The starting design is a 69-residue minibinder directed against a DUF6957 domain-containing protein from Alteromonadales.

Target sequence: MKTTPTAHLNNLVSAFNHEGDLFDAGCDECDIDLYKSKSRKLFPYKSICVVKSWMWWDFEVTEEQSSLLKQNGQHASLIKADNVIDDETGRFRSGDWVRSSPLVSFTENCIFETQNTVYLLVGKGSRKTVSLDTAIAFV

Starting design: MSDEELIRMYYEMFRRFLAADAKELKRETGKNLIVRVEKEKNGFRLYVYLEDGTILAIIEIPKGRPNAQ

Folding the sequences together gives this model.
Amino acid sequence: MKTTPTAHLNNLVSAFNHEGDLFDAGCDECDIDLYKSKSRKLFPYKSICVVKSWMWWDFEVTEEQSSLLKQNGQHASLIKADNVIDDETGRFRSGDWVRSSPLVSFTENCIFETQNTVYLLVGKGSRKTVSLDTAIAFV
Amino acid sequence: MSDEELIRMYYEMFRRFLAADAKELKRETGKNLIVRVEKEKNGFRLYVYLEDGTILAIIEIPKGRPNAQ
């Protein structure tokens, strides 16, 4: 049993140690080329990063923070992915994990658009809610 | 970024993130909160404990560095 005046520590434990729920999104590996083509047509000026072993993080925001995201065309969600399969720009190193910027749009149940990058989600993933402070801790 | 640089980055980041908790725990228990980050085989491990040795949490951190965008 823990007695904790430790709200921030509890948020870290929740974010890093707890598993998310199975989330029925992502494409099959055999469809990667199809969805890369669709992503290119939808977002011709954004790079495409193909990822697997991903988790969708929703983060809790105040009304004011929600309004700020909306002004930028964003939602309070992001992707954490542990395996970059293919990154068009070559920016991501083997062994690095990726945390996206906030969601702009999600289409075809696998095309996760952010401001600068389209993340194509491959395979099954998970979803959980984390605190805003935890979601941005690594910037 | 080297593992040593990542350990220092995580240490400073988590110490700062937990500063409010540390203050409250000091007020309630009289004990300092200690943060330690160690390299492990598959990533890093964050230990959070009181100076008397009481472990409050052990948090697993993935291998590599966080990347955005």

The binder's first helix and third strand lie against a target helix bearing Pro5, His8, Leu9, Leu12, Val13, Phe16 and Asn17, and the binder's helix also reaches target Phe138. Near its C-terminus, the binder pairs its backbone with the target strand containing Trp97 and Arg99. Nothing here is measured in the laboratory: every structure and outcome is a computational prediction. Each mutant is compared with the best design so far, called the parent sequence.

The first mutant changes arginine 8 to glutamate, phenylalanine 17 to histidine, aspartate 21 to glutamate and isoleucine 61 to phenylalanine. Binder Arg8 and Ile61 have no stable contacts, Phe17 touches target His8, Leu12, Asp133 and Thr134, and Asp21 hydrogen-bonds to target His8 and Leu9. With these substitutions in place, predicted binding rises sharply, and all four are kept. His17 hydrogen-bonds to target His8 and touches Ala137 and Phe138, Glu21 rests on target Pro5, and Glu8 stays free. Phe61 meets target Phe16 and Trp97, and binder Glu24 gains a salt bridge to target Lys2. The added aromatic packing plausibly helps, though no substitution can be credited individually.

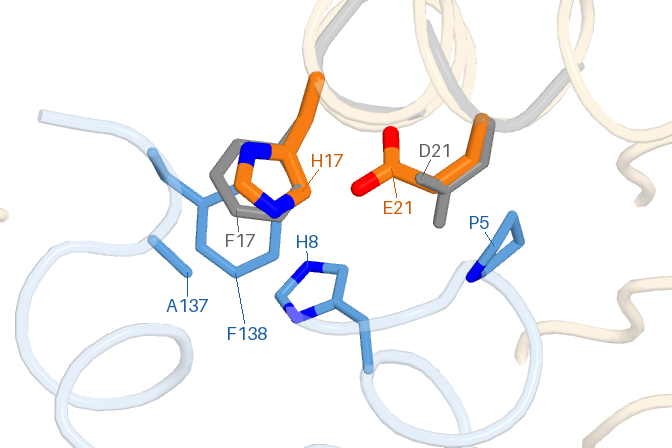
Phenylalanine 17 to histidine and aspartate 21 to glutamate, with the old binder overlaid on the new pose, showing old side chains in gray, new in orange, and target Pro5, His8, Ala137 and Phe138 in blue. These views use one predicted model apiece and draw its polar contacts as dashes; the discussion ignores those that don't recur across predictions.

The next substitution, glutamate 28 to lysine, concerns a helix residue with no stable target contact in the parent sequence. Against the target, this mutant is predicted to perform worse than its parent. Lys28 finds no partner, and the bridge from binder Glu24 to target Lys2 disappears, perhaps because the added positive charge disfavors a nearby lysine.

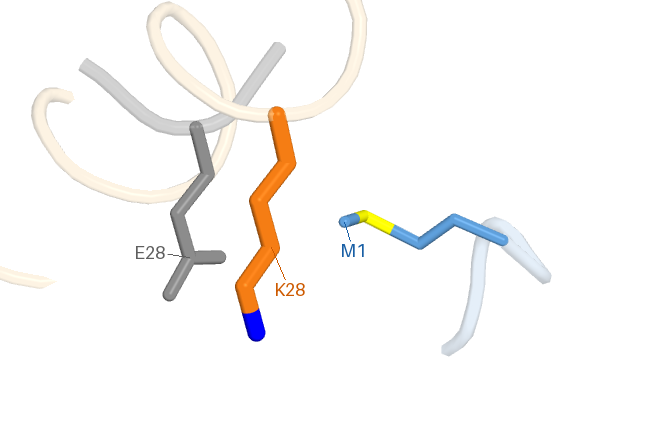
Glutamate 28 to lysine, near target Met1.

Phenylalanine 14 to tyrosine, leucine 25 to glutamate, isoleucine 59 to tryptophan and asparagine 67 to valine are made together. The original residues touch, respectively, target Phe138; Pro5; Leu12, Val13 and Phe16; and Phe92 and the Trp97 strand. The mutant shows greatly reduced predicted binding, with no reliable placement on the target. Crowding by tryptophan or loss of asparagine's hydrogen bond could contribute, but the effects cannot be separated.

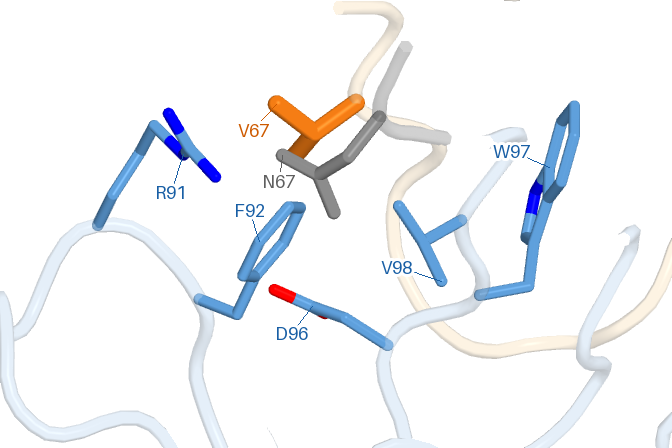
Asparagine 67 to valine, among target Phe92, Asp96, Trp97 and Val98.

Alanine 19 to glutamate alters a helix position that makes no lasting contact with the target. Predicted binding with this substitution worsens greatly, and the complex becomes uncertain. Interface contacts do not explain this; the larger, charged side chain may disturb the binder's own fold.

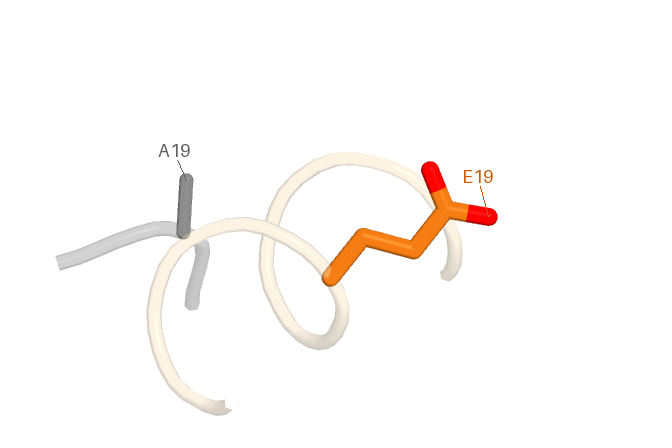
Alanine 19 to glutamate, overlaid on the earlier pose, with no target residue close enough to draw.

Glutamine 69 to histidine replaces the terminal residue, whose backbone pairs with target Arg99. With histidine in place, modelled binding falls steeply. His69 adds hydrogen bonds to target Arg91 and Ser101 and touches Phe92, but binder Glu24, Glu60 and Phe61 lose contacts with target Lys2, Asn17 and Trp97, respectively. The local gain may come at the expense of the fit elsewhere.

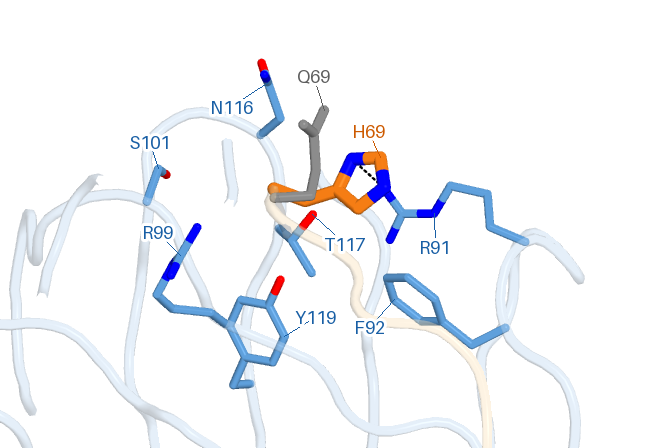
Glutamine 69 to histidine, beside target Arg91, Phe92, Arg99 and Ser101.

Another mutant combines methionine 13 to isoleucine, glutamate 24 to aspartate, arginine 65 to isoleucine and alanine 68 to leucine. Met13 rests on target Phe138, Glu24 meets target Lys2 and Pro5, and Ala68 grazes target Arg99. Arg65 forms a salt bridge with target Asp96 and hydrogen-bonds to the Arg91 and Trp97 backbones. This mutant is predicted to perform far worse than the parent sequence, and no dependable complex emerges. Isoleucine cannot supply arginine's salt bridge, which is one possible cause among several.

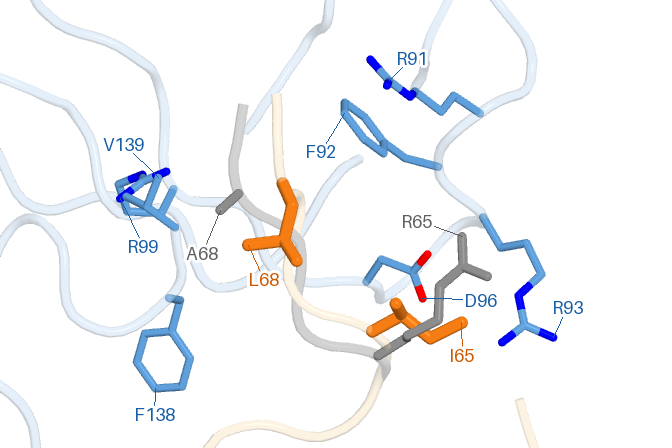
Arginine 65 to isoleucine and alanine 68 to leucine, near target Arg91, Asp96 and Arg99.

Alanine 20 to proline changes another helix residue lacking a stable target contact. The mutant shows improved predicted binding and becomes the parent sequence. Pro20 makes no stable contact either, so any benefit is presumably indirect, perhaps through proline's constraint on the helix backbone.

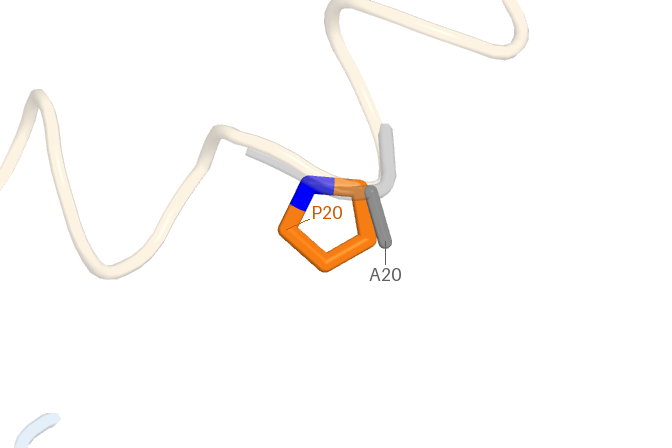
Alanine 20 to proline, with no target residue within drawing range.

Alanine 57 to glycine, isoleucine 58 to valine, glutamate 60 to methionine and glutamine 69 to glutamate follow as a group. Ala57 touches target Leu9, the backbones of Ile58 and Glu60 bond to target Asn17, and Gln69 now lies against target Phe92 and Ser100. Predicted binding with these substitutions holds about level, and they are not adopted. The Asn17 bonds survive, as backbone interactions can. Glu69 hydrogen-bonds to target Ser101, Thr114, Thr117 and Tyr119, while binder Gly57, Leu18 and Leu56 largely lose touch with target Leu9. These gains and losses may cancel.

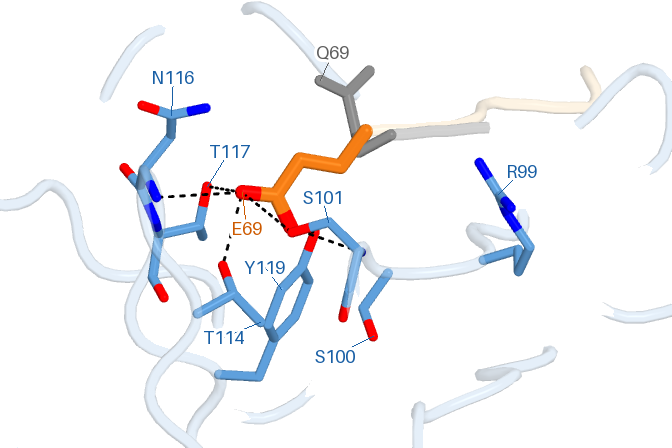
Glutamine 69 to glutamate, facing target Ser101, Thr114, Thr117 and Tyr119.

Asparagine 67 to isoleucine replaces a side chain that lies against target Phe92 and Val98 and hydrogen-bonds to the Trp97 backbone. With isoleucine in place, computed binding falls sharply. Strand pairing and the Phe92 contact persist, but the side-chain hydrogen bond and Val98 contact are gone. The site appears to need an amide that hydrophobic packing cannot replace.

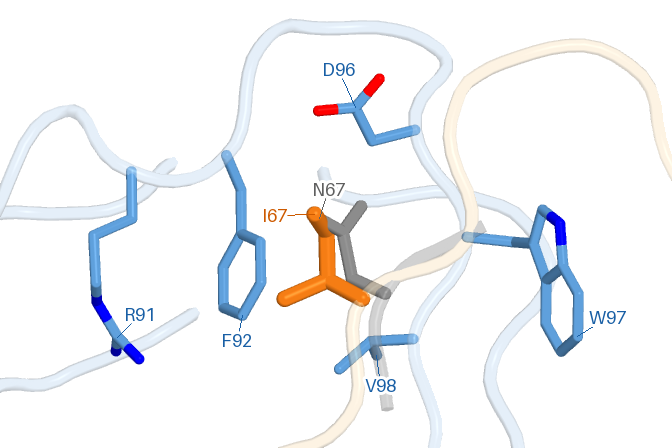
Asparagine 67 to isoleucine, near target Phe92, Trp97 and Val98.

The next mutant carries glutamate 21 to aspartate, glutamate 60 to serine, proline 66 to leucine and glutamine 69 to valine. The original residues touch, in order, target Pro5 and His8; Asn17; Trp97; and Phe92, Arg99 and Ser100. Against the target, it is expected to perform worse than the parent sequence. Asp21 gains a hydrogen bond to target His8, and Leu66 reaches target Val98 and Phe138, but Ser60 and Val69 give up packing on target Asn17 and Ser100. Those losses may outweigh the gains, although none is isolated.

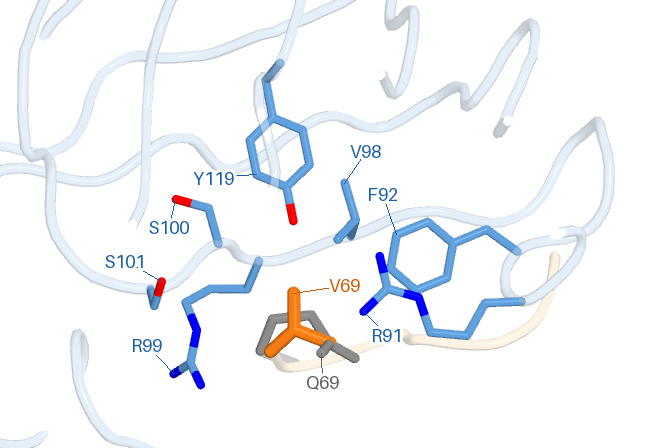
Glutamine 69 to valine, beside target Phe92, Arg99 and Ser100.

Glutamine 69 to tryptophan is tested alone, replacing the residue that touches target Phe92 and Ser100 and pairs with Arg99. The mutant shows reduced predicted binding. Trp69 only skims target residues Val98 through Ser101, and the backbone pairing is lost, suggesting that the bulky ring seats poorly.

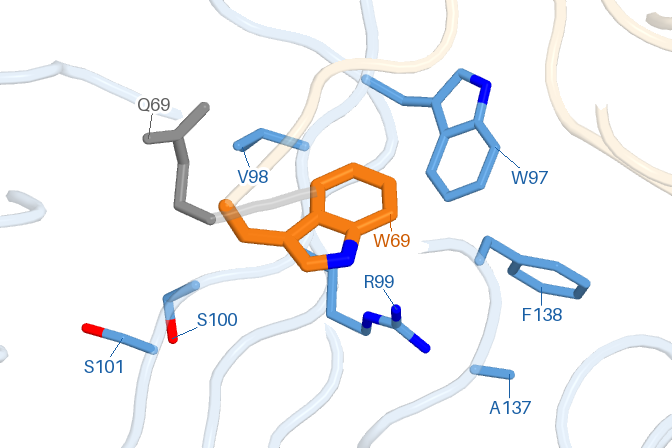
Glutamine 69 to tryptophan, alongside target Val98, Arg99, Ser100 and Ser101.

Proline 66 to asparagine exchanges a ring that rests on target Trp97 for a polar amide. Modelled binding with asparagine worsens greatly, leaving no trustworthy arrangement of the two proteins. The target's indole probably prefers a nonpolar neighbor.

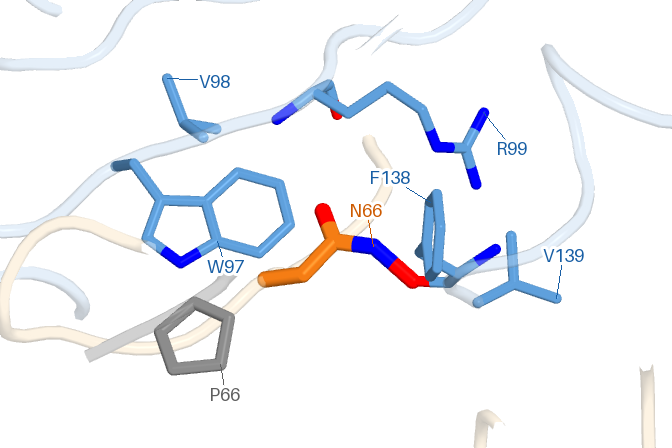
Proline 66 to asparagine, near target Trp97 and Phe138.

Histidine 17 to phenylalanine is combined with leucine 25 to proline, lysine 63 to asparagine and proline 66 to alanine. His17 bonds to target His8, Leu25 touches target Pro5, Lys63 brushes target Gly95 through Trp97, and Pro66 rests on target Trp97. With these substitutions in place, predicted binding falls steeply and the binder's position is unresolved. A lost hydrogen bond, a distorted helix or thinner packing on target Trp97 could each contribute.

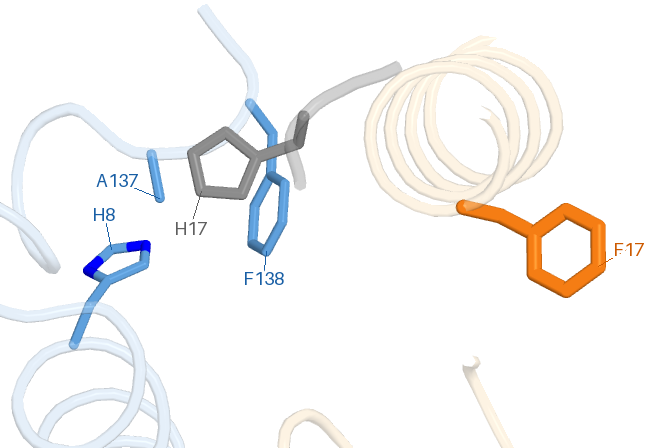
Histidine 17 to phenylalanine, overlaid on the earlier pose, with target His8, Ala137 and Phe138.

Methionine 1 to asparagine affects the binder's N-terminus, which has no stable target contact. This mutant is predicted to perform better than the parent sequence and takes its place. Asn1 lightly touches target Arg93, and binder Gln69 gains packing against target Arg99. Such small differences do not clearly explain the improvement.

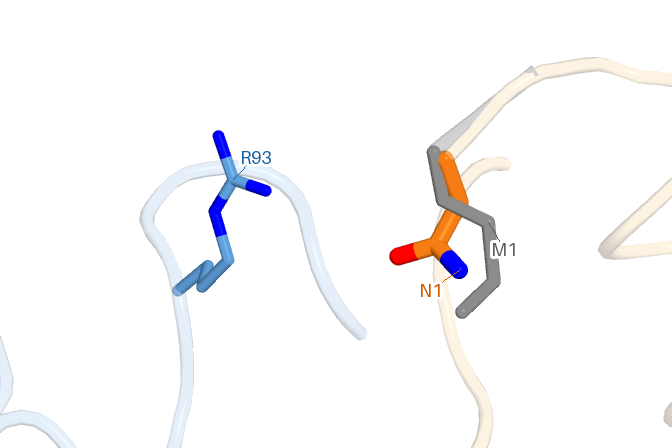
Methionine 1 to asparagine, near target Arg93.

Isoleucine 59 to threonine modifies the strand residue lying against target Leu12 and Phe16. The mutant shows greatly reduced predicted binding and cannot be placed with confidence. Threonine keeps the branched shape but is smaller and carries a hydroxyl, which probably suits this hydrophobic patch poorly.

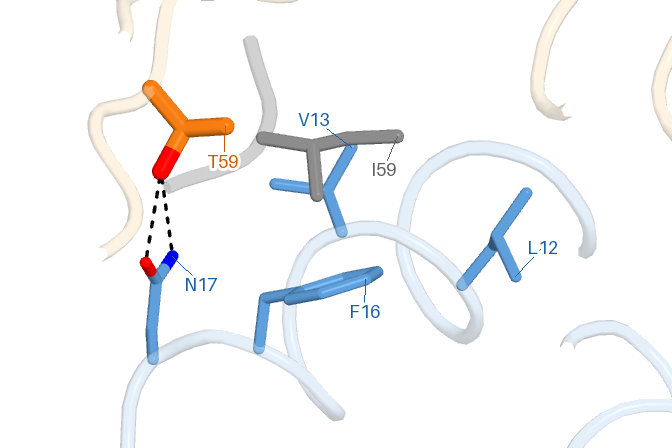
Isoleucine 59 to threonine, facing target Leu12, Val13, Phe16 and Asn17.

Asparagine 67 to valine, now made alone, removes the amide that bonds to the target's Trp97 backbone. Computed binding with valine worsens greatly. Val67 retains strand pairing and touches target Phe92 and Asp96, but lacks the side-chain hydrogen bond and Val98 contact. The parallel with isoleucine strengthens the inference that the amide matters, and this substitution could alone account for the decline of the earlier mutant containing it.

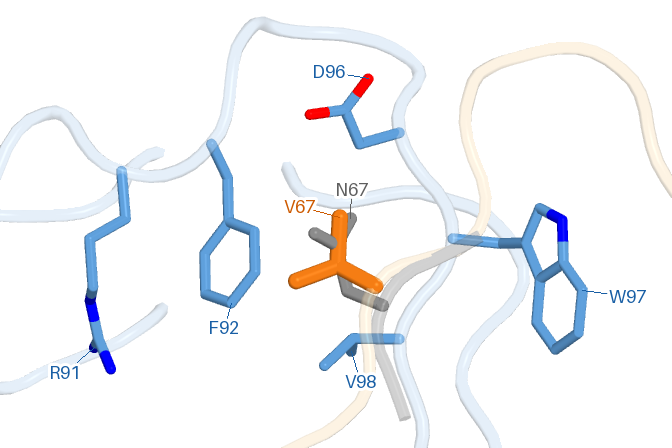
Asparagine 67 to valine, beside target Phe92, Asp96 and Trp97.

Proline 66 to methionine revisits the contact with target Trp97. With methionine in place, predicted binding stays about level, and proline is retained. Met66 keeps that contact and also reaches target Phe138, suggesting that a sufficiently large nonpolar side chain can stand in for the ring.

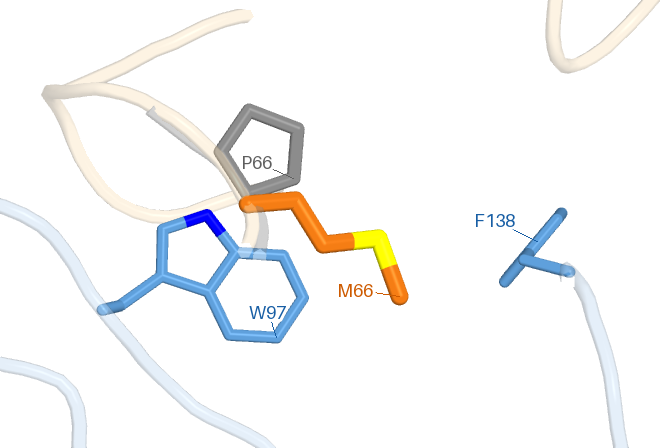
Proline 66 to methionine, with target Trp97 and Phe138.

Methionine 13 to tyrosine replaces a flexible side chain resting on target Phe138. Against the target, the mutant is predicted to perform far worse than the parent sequence. Tyr13 touches target Ala137 and Phe138, and binder Phe61 also reaches Phe138, but binder His17 loses it and Arg65 no longer packs against target Asp96. The rigid ring may displace neighbors that methionine accommodates.

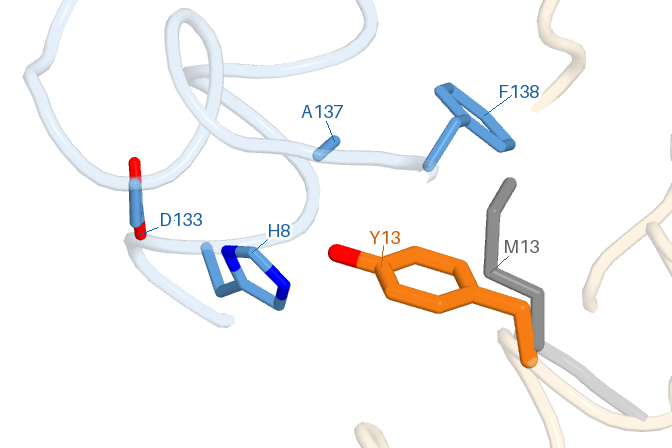
Methionine 13 to tyrosine, with the old binder overlaid on the new pose, near target His8, Asp133, Ala137 and Phe138.

The best design overall carries Asn1, Glu8, His17, Pro20, Glu21 and Phe61. It has a confidently modelled interface and is predicted to bind far better than the starting design.

Final design: NSDEELIEMYYEMFRRHLAPEAKELKRETGKNLIVRVEKEKNGFRLYVYLEDGTILAIIEFPKGRPNAQ

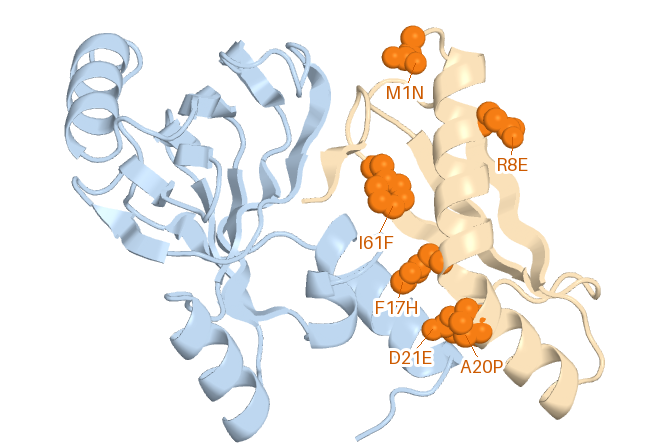
The final complex, with the target in pale blue, the binder in pale orange and side chains differing from the start as orange spheres.

The predictions favor a binder that covers the target's hydrophobic helix face and pairs with its Trp97 strand. Ile59 supplies aliphatic packing on target Leu12 and Phe16, while Leu18, Val48, Leu56 and Ala57 surround target Leu9. Flexible Met13, with Phe14, suits target Phe138. Aromatic Phe61 beside target Phe16 and Trp97, and His17 bonded to target His8, belong to the favored set, though neither is tested alone. Along the strand, the models favor asparagine at binder position 67 and proline or methionine at 66, and retain Arg65 opposite target Asp96.

The predictions disfavor threonine at binder position 59, asparagine at 66, branched hydrophobic residues at 67, tyrosine at 13, and histidine or tryptophan in place of Gln69. Positions without stable contacts also count: Asn1 and Pro20 are favored, whereas glutamate at 19 and lysine at 28 are best avoided.